# Reshaping an antibody against a RelE/ParE family toxin

Let's begin with an arginine. It sits on a helix of our target, a type II toxin-antitoxin system RelE/ParE family toxin, where two loops of an antibody Fv meet it. Every structure and binding outcome here is computed, not measured.

The target: MIRSFANKQTKNVFLGIREKTVPDHLVTRARAKLDRINYAKELRDLNTPTGNRLERLVGVREERYSIRVSRGWRICFTWKDGDALNVDLNNHYK

The starting Fv, numbered sequentially along each chain: VH: QVQLQQSGPELEKPGASVKISCKASGYDFEIYFMNWVKQSHGKSLEWIGLIDPDDDETSYNQKFRGKATLTVDKSSSTAYMDLLSLTSEDSAVYFCARGDLHTDSLAYWGSGTPVTVSS VL: DIELTQSPAIMSASPGEKVTMTCSASSSIWNVHWYQQKSGTSPKRWIYDTSKLASGVPGRFSGSGSGNSYSLTISSVEAEDDATYYCQQNFRDVVTFGSGTKVEIK

Predicted structure:
Amino acid sequence: MIRSFANKQTKNVFLGIREKTVPDHLVTRARAKLDRINYAKELRDLNTPTGNRLERLVGVREERYSIRVSRGWRICFTWKDGDALNVDLNNHYK
Amino acid sequence: QVQLQQSGPELEKPGASVKISCKASGYDFEIYFMNWVKQSHGKSLEWIGLIDPDDDETSYNQKFRGKATLTVDKSSSTAYMDLLSLTSEDSAVYFCARGDLHTDSLAYWGSGTPVTVSS
Amino acid sequence: DIELTQSPAIMSASPGEKVTMTCSASSSIWNVHWYQQKSGTSPKRWIYDTSKLASGVPGRFSGSGSGNSYSLTISSVEAEDDATYYCQQNFRDVVTFGSGTKVEIK
Repeated sequence: MIRSFANKQTKNVFLGIREKTVPDHLVTRARAKLDRINYAKELRDLNTPTGNRLERLVGVREERYSIRVSRGWRICFTWKDGDALNVDLNNHYK
Repeated sequence: QVQLQQSGPELEKPGASVKISCKASGYDFEIYFMNWVKQSHGKSLEWIGLIDPDDDETSYNQKFRGKATLTVDKSSSTAYMDLLSLTSEDSAVYFCARGDLHTDSLAYWGSGTPVTVSS
Repeated sequence: DIELTQSPAIMSASPGEKVTMTCSASSSIWNVHWYQQKSGTSPKRWIYDTSKLASGVPGRFSGSGSGNSYSLTISSVEAEDDATYYCQQNFRDVVTFGSGTKVEIK
């Protein structure tokens, strides 16, 4: 279950509130993936659907992961005891 | 009203290449992955790979790397698959199939493109 | 890769009979999806996420299962159910299909 968001943009996308800085077709995908994170029971559930490319982020103390939304766009989150924390939809360039 | 319209049957010689098209209509082409599936004589289905039309990123079944190449043309809402260096083992019906956002199922399937490779 | 074994490979049934076919995975998986394919046509999504009927699928169809073992049941077969049924799974971005169960209606 998602317990916290890193910023208002990510929370608004999850809640279906318009974000002008996120293209509409990316919002559709991002909401689907945020829903997936919210209902995931185990981290491995996030290996699906195809194309998530679940990765563990290196160089951080927390157990932090990312899944792909599109080129340059990912959702990052900390995974703890079945919960997702500090969930962050961002466009870090590869 | 989702439709996936595939190009017609192909008859080719060993060593040739073929390009199969899949024209999508009735939805926003950039939102959903396009998958490709092979159906051989024994009625088995094999997943070849997929392409993300938003950014051209691909994922392949390892068996088909080097054999199949997936591309899209966003302006025409068309996905393509190139099959290289054809052999008799490539004789099959090839389907495009649109993915879904909430499930791993293949929601809509194309009409299929028969490819026959003869000596 | 995860192998999906479908059983039986071929079966015959008369109209009104209950039919059950199975899809067994070589290791535990998350879900199976089922596709119906009639001779000379494309597969159609039939059942997804193990038990959800695709749009237009008759209520006589049902899906169930978990872990390694999944099934498709037709409570009372009809002539139009004459087809091959394929199961499919997706694990770690590897998509696998079963070999199919061909249902022949007399």

That arginine is target Arg29, hydrogen-bonded to the CDR-H1 backbone and salt-bridged to heavy-chain Asp52. Nearby, CDR-H3 and the light chain meet the target stretch from Asn47 to Gly51. We compare each variant with the incumbent, the best design so far.

## 1. Heavy-chain D104R

The predicted affinity conferred by D104R trails that of the incumbent, our starting design. The CDR-H3 aspartate rests against target Thr48 and Pro49, whereas the arginine variant cannot be placed reliably. A long cation plausibly suits this arginine-rich site poorly.

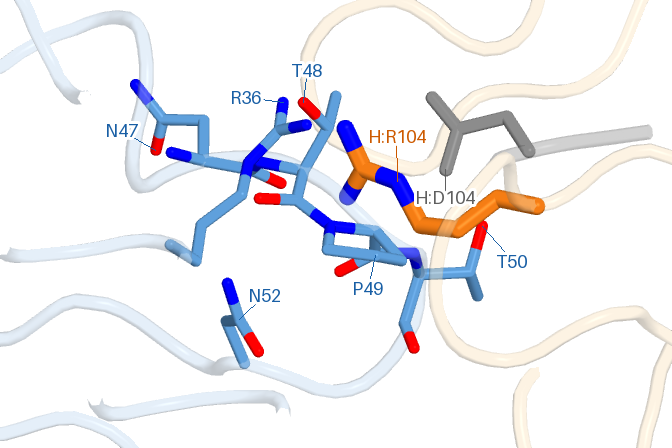
Heavy-chain D104R overlaid on the earlier pose near target Thr48 and Pro49, with the old side chain gray, the new orange and target residues blue. Throughout, dashed lines are the polar contacts of just the one model drawn; the text follows the consensus of the predictions, so the two can differ.

## 2. Heavy-chain H102V + light-chain N90L+D93M

Basically, this trio pushes predicted binding downward. Heavy-chain His102 touches target Ala32, while in CDR-L3, Asn90 hydrogen-bonds to target Thr50 and Asp93 to the target's Gly51 backbone. Greasy side chains cannot make such bonds, but the variant's pose is uncertain and we cannot single out a culprit.

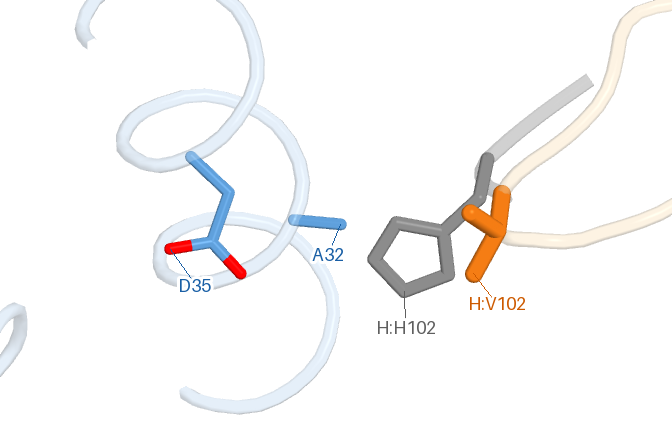
Heavy-chain H102V overlaid on the earlier pose beside target Ala32 and Asp35.

## 3. Heavy-chain E30I+H102Y

The E30I+H102Y form is predicted to grip the target more tightly, and becomes the incumbent. In CDR-H1, isoleucine keeps the backbone bond to target Arg29 and adds packing against His25. In CDR-H3, the longer tyrosine still touches target Ala32 and reaches Asp35 with a hydrogen bond. Either could be helping.

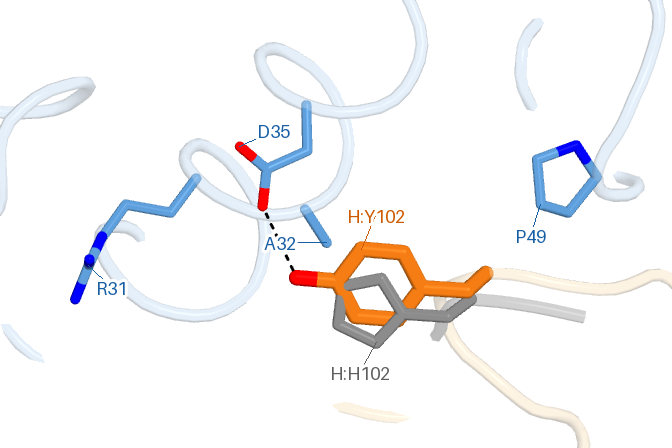
Heavy-chain H102Y with target Ala32 and Asp35.

## 4. Heavy-chain D54M + light-chain D93A

Bottom line on D54M+D93A: poorer predicted binding, so neither is kept. In CDR-H2, methionine trades hydrogen bonds with target His25 and Ser70 for packing against those residues, Leu26 and Arg29. The light-chain alanine loses the bond to the target's Gly51 backbone and only grazes Thr50. Perhaps the packing fails to repay the lost polar contacts.

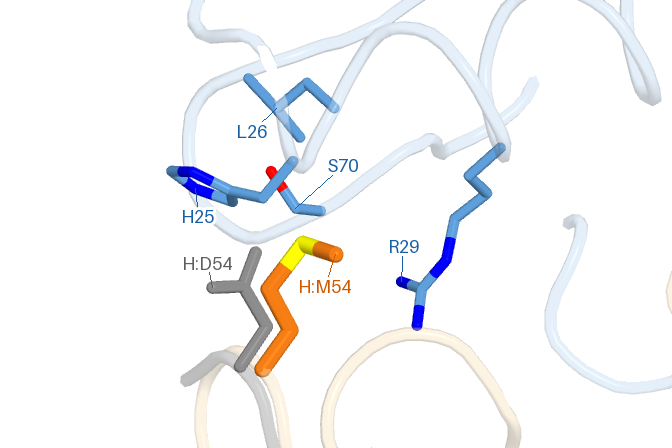
Heavy-chain D54M among target His25, Leu26, Arg29 and Ser70.

## 5. Heavy-chain I31V + light-chain D93Y

The computed affinity of I31V+D93Y falls short of the incumbent's. Valine preserves the CDR-H1 contacts with target Thr28 and Arg29. Tyrosine lies against target Thr50 but gives up the Gly51 bond, and light-chain Asn90 loses its bond to Thr50. That suggests trouble in CDR-L3, although the valine may contribute.

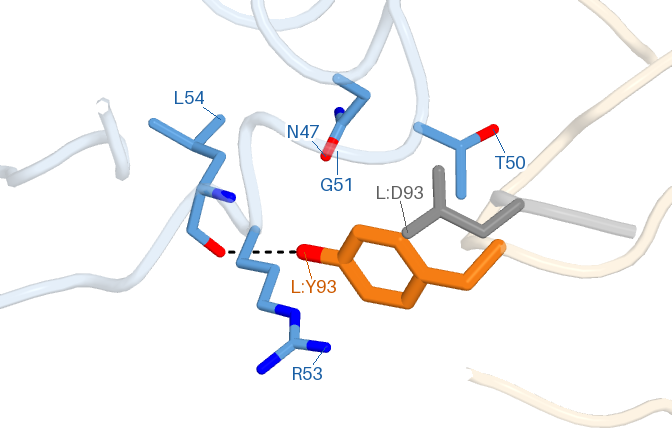
Light-chain D93Y near target Thr50 and Gly51.

## 6. Heavy-chain D54M + light-chain W30V

Basically, D54M+W30V moves predicted binding upward, and both carry forward. Methionine again nestles among target His25, Leu26, Arg29 and Ser70. In CDR-L1, tryptophan had covered target Arg44, Asn47 and Thr48; valine merely brushes Arg44, Asp45 and Thr48.

Now look at the neighbours. The light-chain Ser28 backbone bonds to target Arg44, and light-chain Phe91 settles against it, so removing bulk may let them approach. Heavy-chain Glu57 also gains a salt bridge to target Arg71, though heavy-chain Tyr102 loses its Asp35 bond. Methionine has now appeared in both a loss and a gain, so its own worth remains open.

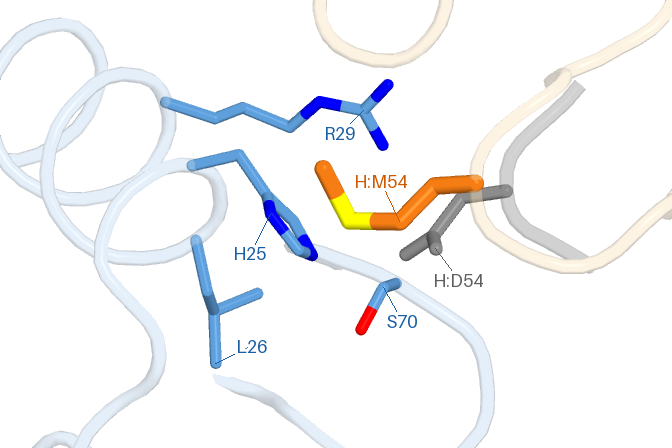
Heavy-chain D54M with target His25, Leu26, Arg29 and Ser70.

## 7. Heavy-chain I31Y+D52G+Y102F

This form is predicted to hold the target far less tightly, and has no dependable pose. In the incumbent, heavy-chain Ile31 contacts target Thr28 and Arg29, and heavy-chain Tyr102 touches Ala32. Heavy-chain Asp52 bridges target Arg29 and Arg68. Deleting that carboxylate is my main suspect, but the aromatic swaps are confounded with it.

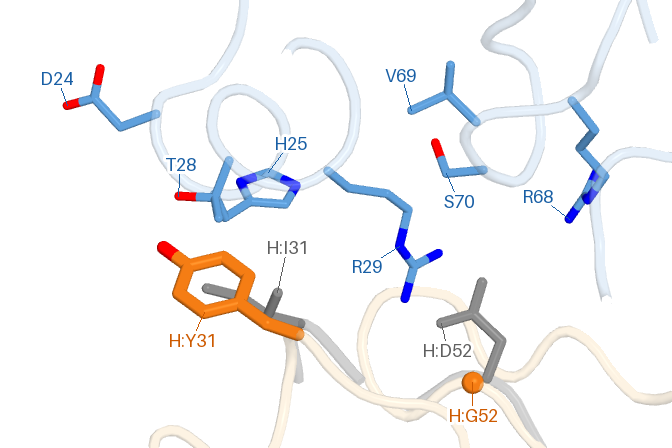
Heavy-chain I31Y+D52G near target Thr28, Arg29 and Arg68.

## 8. Heavy-chain D104E

Bottom line on D104E: improved predicted binding, and a new incumbent from a single mutation. Curiously, glutamate keeps only the contact with target Pro49, giving up Thr48 and a bond to the Thr50 backbone.

Around it, heavy-chain Leu101 gains target Arg29, heavy-chain Tyr102 gains Arg36, and the light-chain Asn90 backbone bonds to Thr48, while some other polar contacts lapse. The extra methylene may let the loops settle differently while preserving the negative charge that arginine reversed.

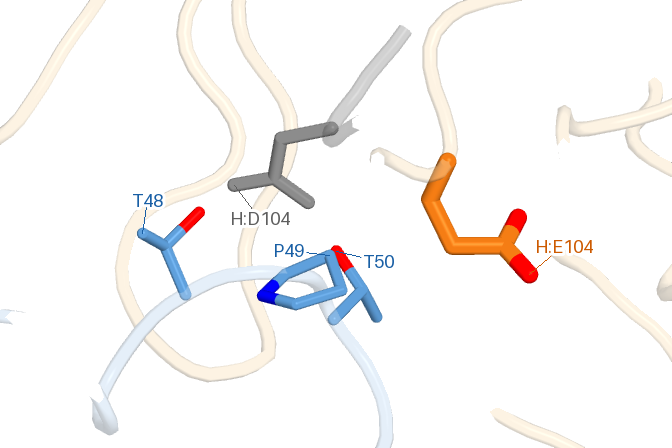
Heavy-chain D104E beside target Thr48, Pro49 and Thr50.

## 9. Light-chain N90D+R92S

The predicted affinity of N90D+R92S lies far below the incumbent's. Aspartate still bonds to target Thr48 and Thr50, but loses asparagine's backbone bond to Thr48 and its packing against Pro49. Serine bonds to target Thr50 through its backbone, abandoning arginine's packing and backbone pairing with Asn47. Several heavy-chain contacts vanish too, so CDR-L3 may help seat the whole Fv.

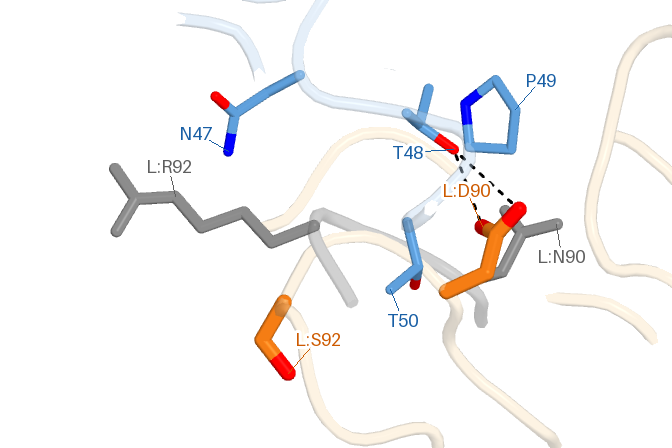
Light-chain N90D+R92S along target Asn47 to Thr50.

## 10. Heavy-chain F33S+L101K

Basically, F33S+L101K sends predicted binding sharply downward. Phenylalanine in CDR-H1 lies against target Gly51; serine makes no lasting contact. Leucine in CDR-H3 spans target Thr28, Arg29 and Ala32; lysine retains only Ala32. Heavy-chain Glu57 also loses its bridge to target Arg68. Lost hydrophobic packing and added positive charge are both plausible causes.

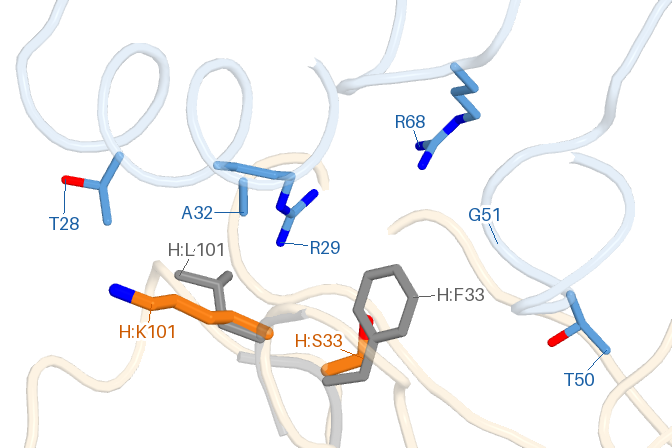
Heavy-chain F33S+L101K with target Thr28, Arg29, Ala32 and Gly51.

## 11. Heavy-chain E57D

The E57D form is predicted to grip about as tightly, so the incumbent stays. The shorter CDR-H2 acid keeps the salt bridges to target Arg53 and Arg68. Added packing against Arg68 and a bond from heavy-chain Ser59 to Arg53 bring no clear benefit.

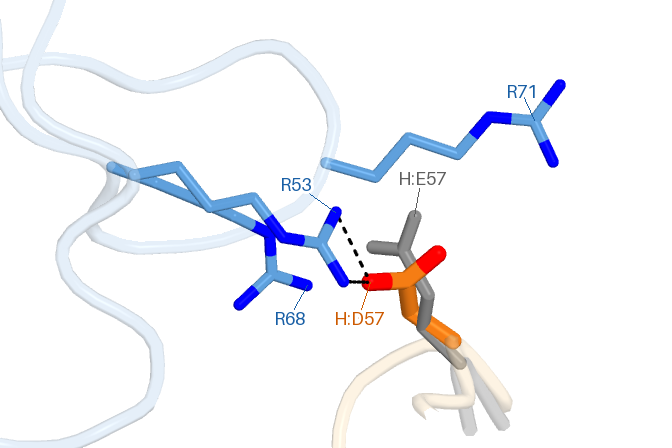
Heavy-chain E57D with target Arg53 and Arg68.

## 12. Light-chain V30N+N90T

Bottom line on V30N+N90T: much poorer predicted binding. The new CDR-L1 asparagine keeps valine's contact with target Thr48 but loses Asp45. Threonine retains a bond to target Thr48, yet loses Pro49 and the backbone bonds to Thr48 and Thr50. Its branched side chain may distort CDR-L3, and gains elsewhere evidently do not compensate.

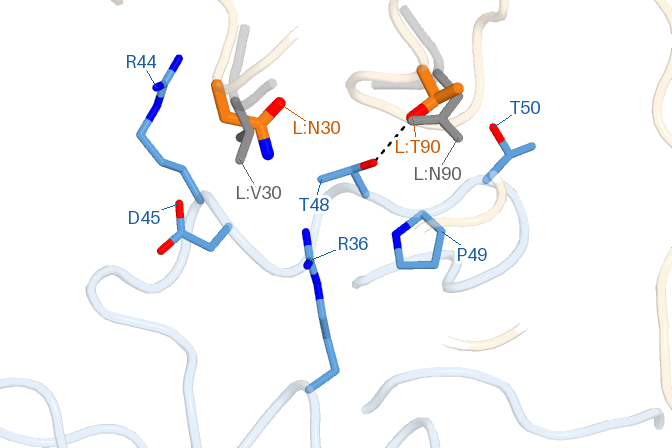
Light-chain V30N+N90T near target Asp45 and Thr48 to Thr50.

## 13. Heavy-chain E57Y

The predicted affinity conferred by E57Y roughly equals the incumbent's, and glutamate stays. Tyrosine replaces the salt bridges with packing against the same target residues, Arg53 and Arg68. Aromatic rings can associate favorably with arginine, which may explain why charge seems optional here.

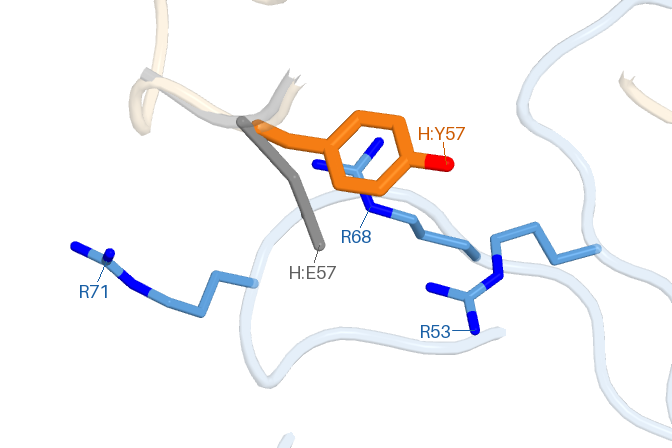
Heavy-chain E57Y with target Arg53 and Arg68.

## 14. Heavy-chain F33E+D55W

Basically, F33E+D55W drives predicted binding steeply downward, leaving no trustworthy pose. Heavy-chain Phe33 had covered target Gly51, while Asp55 in CDR-H2 bridged target Arg68 and hydrogen-bonded with Arg71. Tryptophan cannot form that salt bridge, and glutamate is a poor substitute for a flat ring. Either change could be responsible.

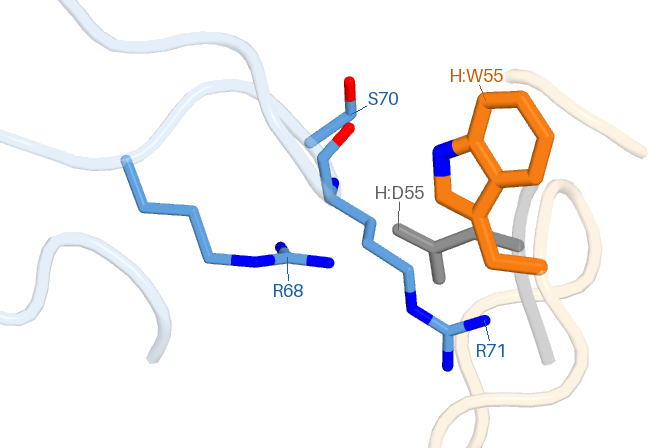
Heavy-chain D55W overlaid on the earlier pose near target Arg68, Ser70 and Arg71.

## 15. Heavy-chain T103A + light-chain F91Y+D93A

This form is predicted to grip the target more tightly, and all three mutations stay. Tyrosine keeps phenylalanine's packing against target Arg44 and Asn47 and adds hydrogen bonds to both. The heavy-chain alanine, like threonine before it, only skims target Arg36 and Pro49.

The light-chain alanine again surrenders the bond to the target's Gly51 backbone, but now heavy-chain Glu104 takes it up and also bridges target Lys33. That handover may explain why D93A is tolerated this time. The new hydroxyl is an attractive explanation for the gain, though never tested alone.

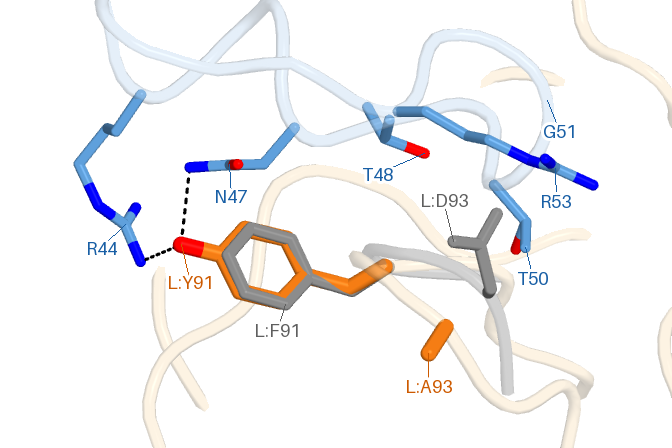
Light-chain F91Y+D93A with target Arg44, Asn47, Thr50 and Gly51.

## What this target wants

That last variant is the overall best, with a confidently modelled interface and far better predicted binding than the start. It carries heavy-chain E30I+D54M+H102Y+T103A+D104E and light-chain W30V+F91Y+D93A.

Its sequence: VH: QVQLQQSGPELEKPGASVKISCKASGYDFIIYFMNWVKQSHGKSLEWIGLIDPMDDETSYNQKFRGKATLTVDKSSSTAYMDLLSLTSEDSAVYFCARGDLYAESLAYWGSGTPVTVSS VL: DIELTQSPAIMSASPGEKVTMTCSASSSIVNVHWYQQKSGTSPKRWIYDTSKLASGVPGRFSGSGSGNSYSLTISSVEAEDDATYYCQQNYRAVVTFGSGTKVEIK

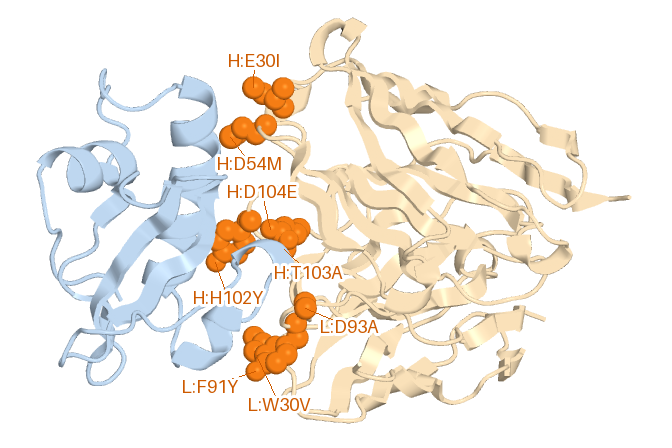
The final complex, with the target pale blue, the binder pale orange and the changed side chains as orange spheres.

On the heavy chain, the predictions favor acids at 52 and 55 facing target Arg29 and Arg68, and glutamate at 104 near target Lys33. Position 57 accepts either acid or tyrosine. They also favor hydrophobic side chains at 30, 31, 54 and 101 against the target helix from His25 to Arg29, phenylalanine at 33 over target Gly51, and tyrosine at 102 beside target Asp35 and Arg36.

On the light chain, they favor compact valine at 30, with Asn90, Tyr91 and Arg92 engaging target Arg44 and the Asn47 to Thr50 stretch.

Most of these preferences rest on combined mutations, so hold them loosely. The predictions argue against adding positive charge to CDR-H3, removing heavy-chain Asp52, Asp55 or Phe33, and disturbing the backbone bonds around light-chain Asn90.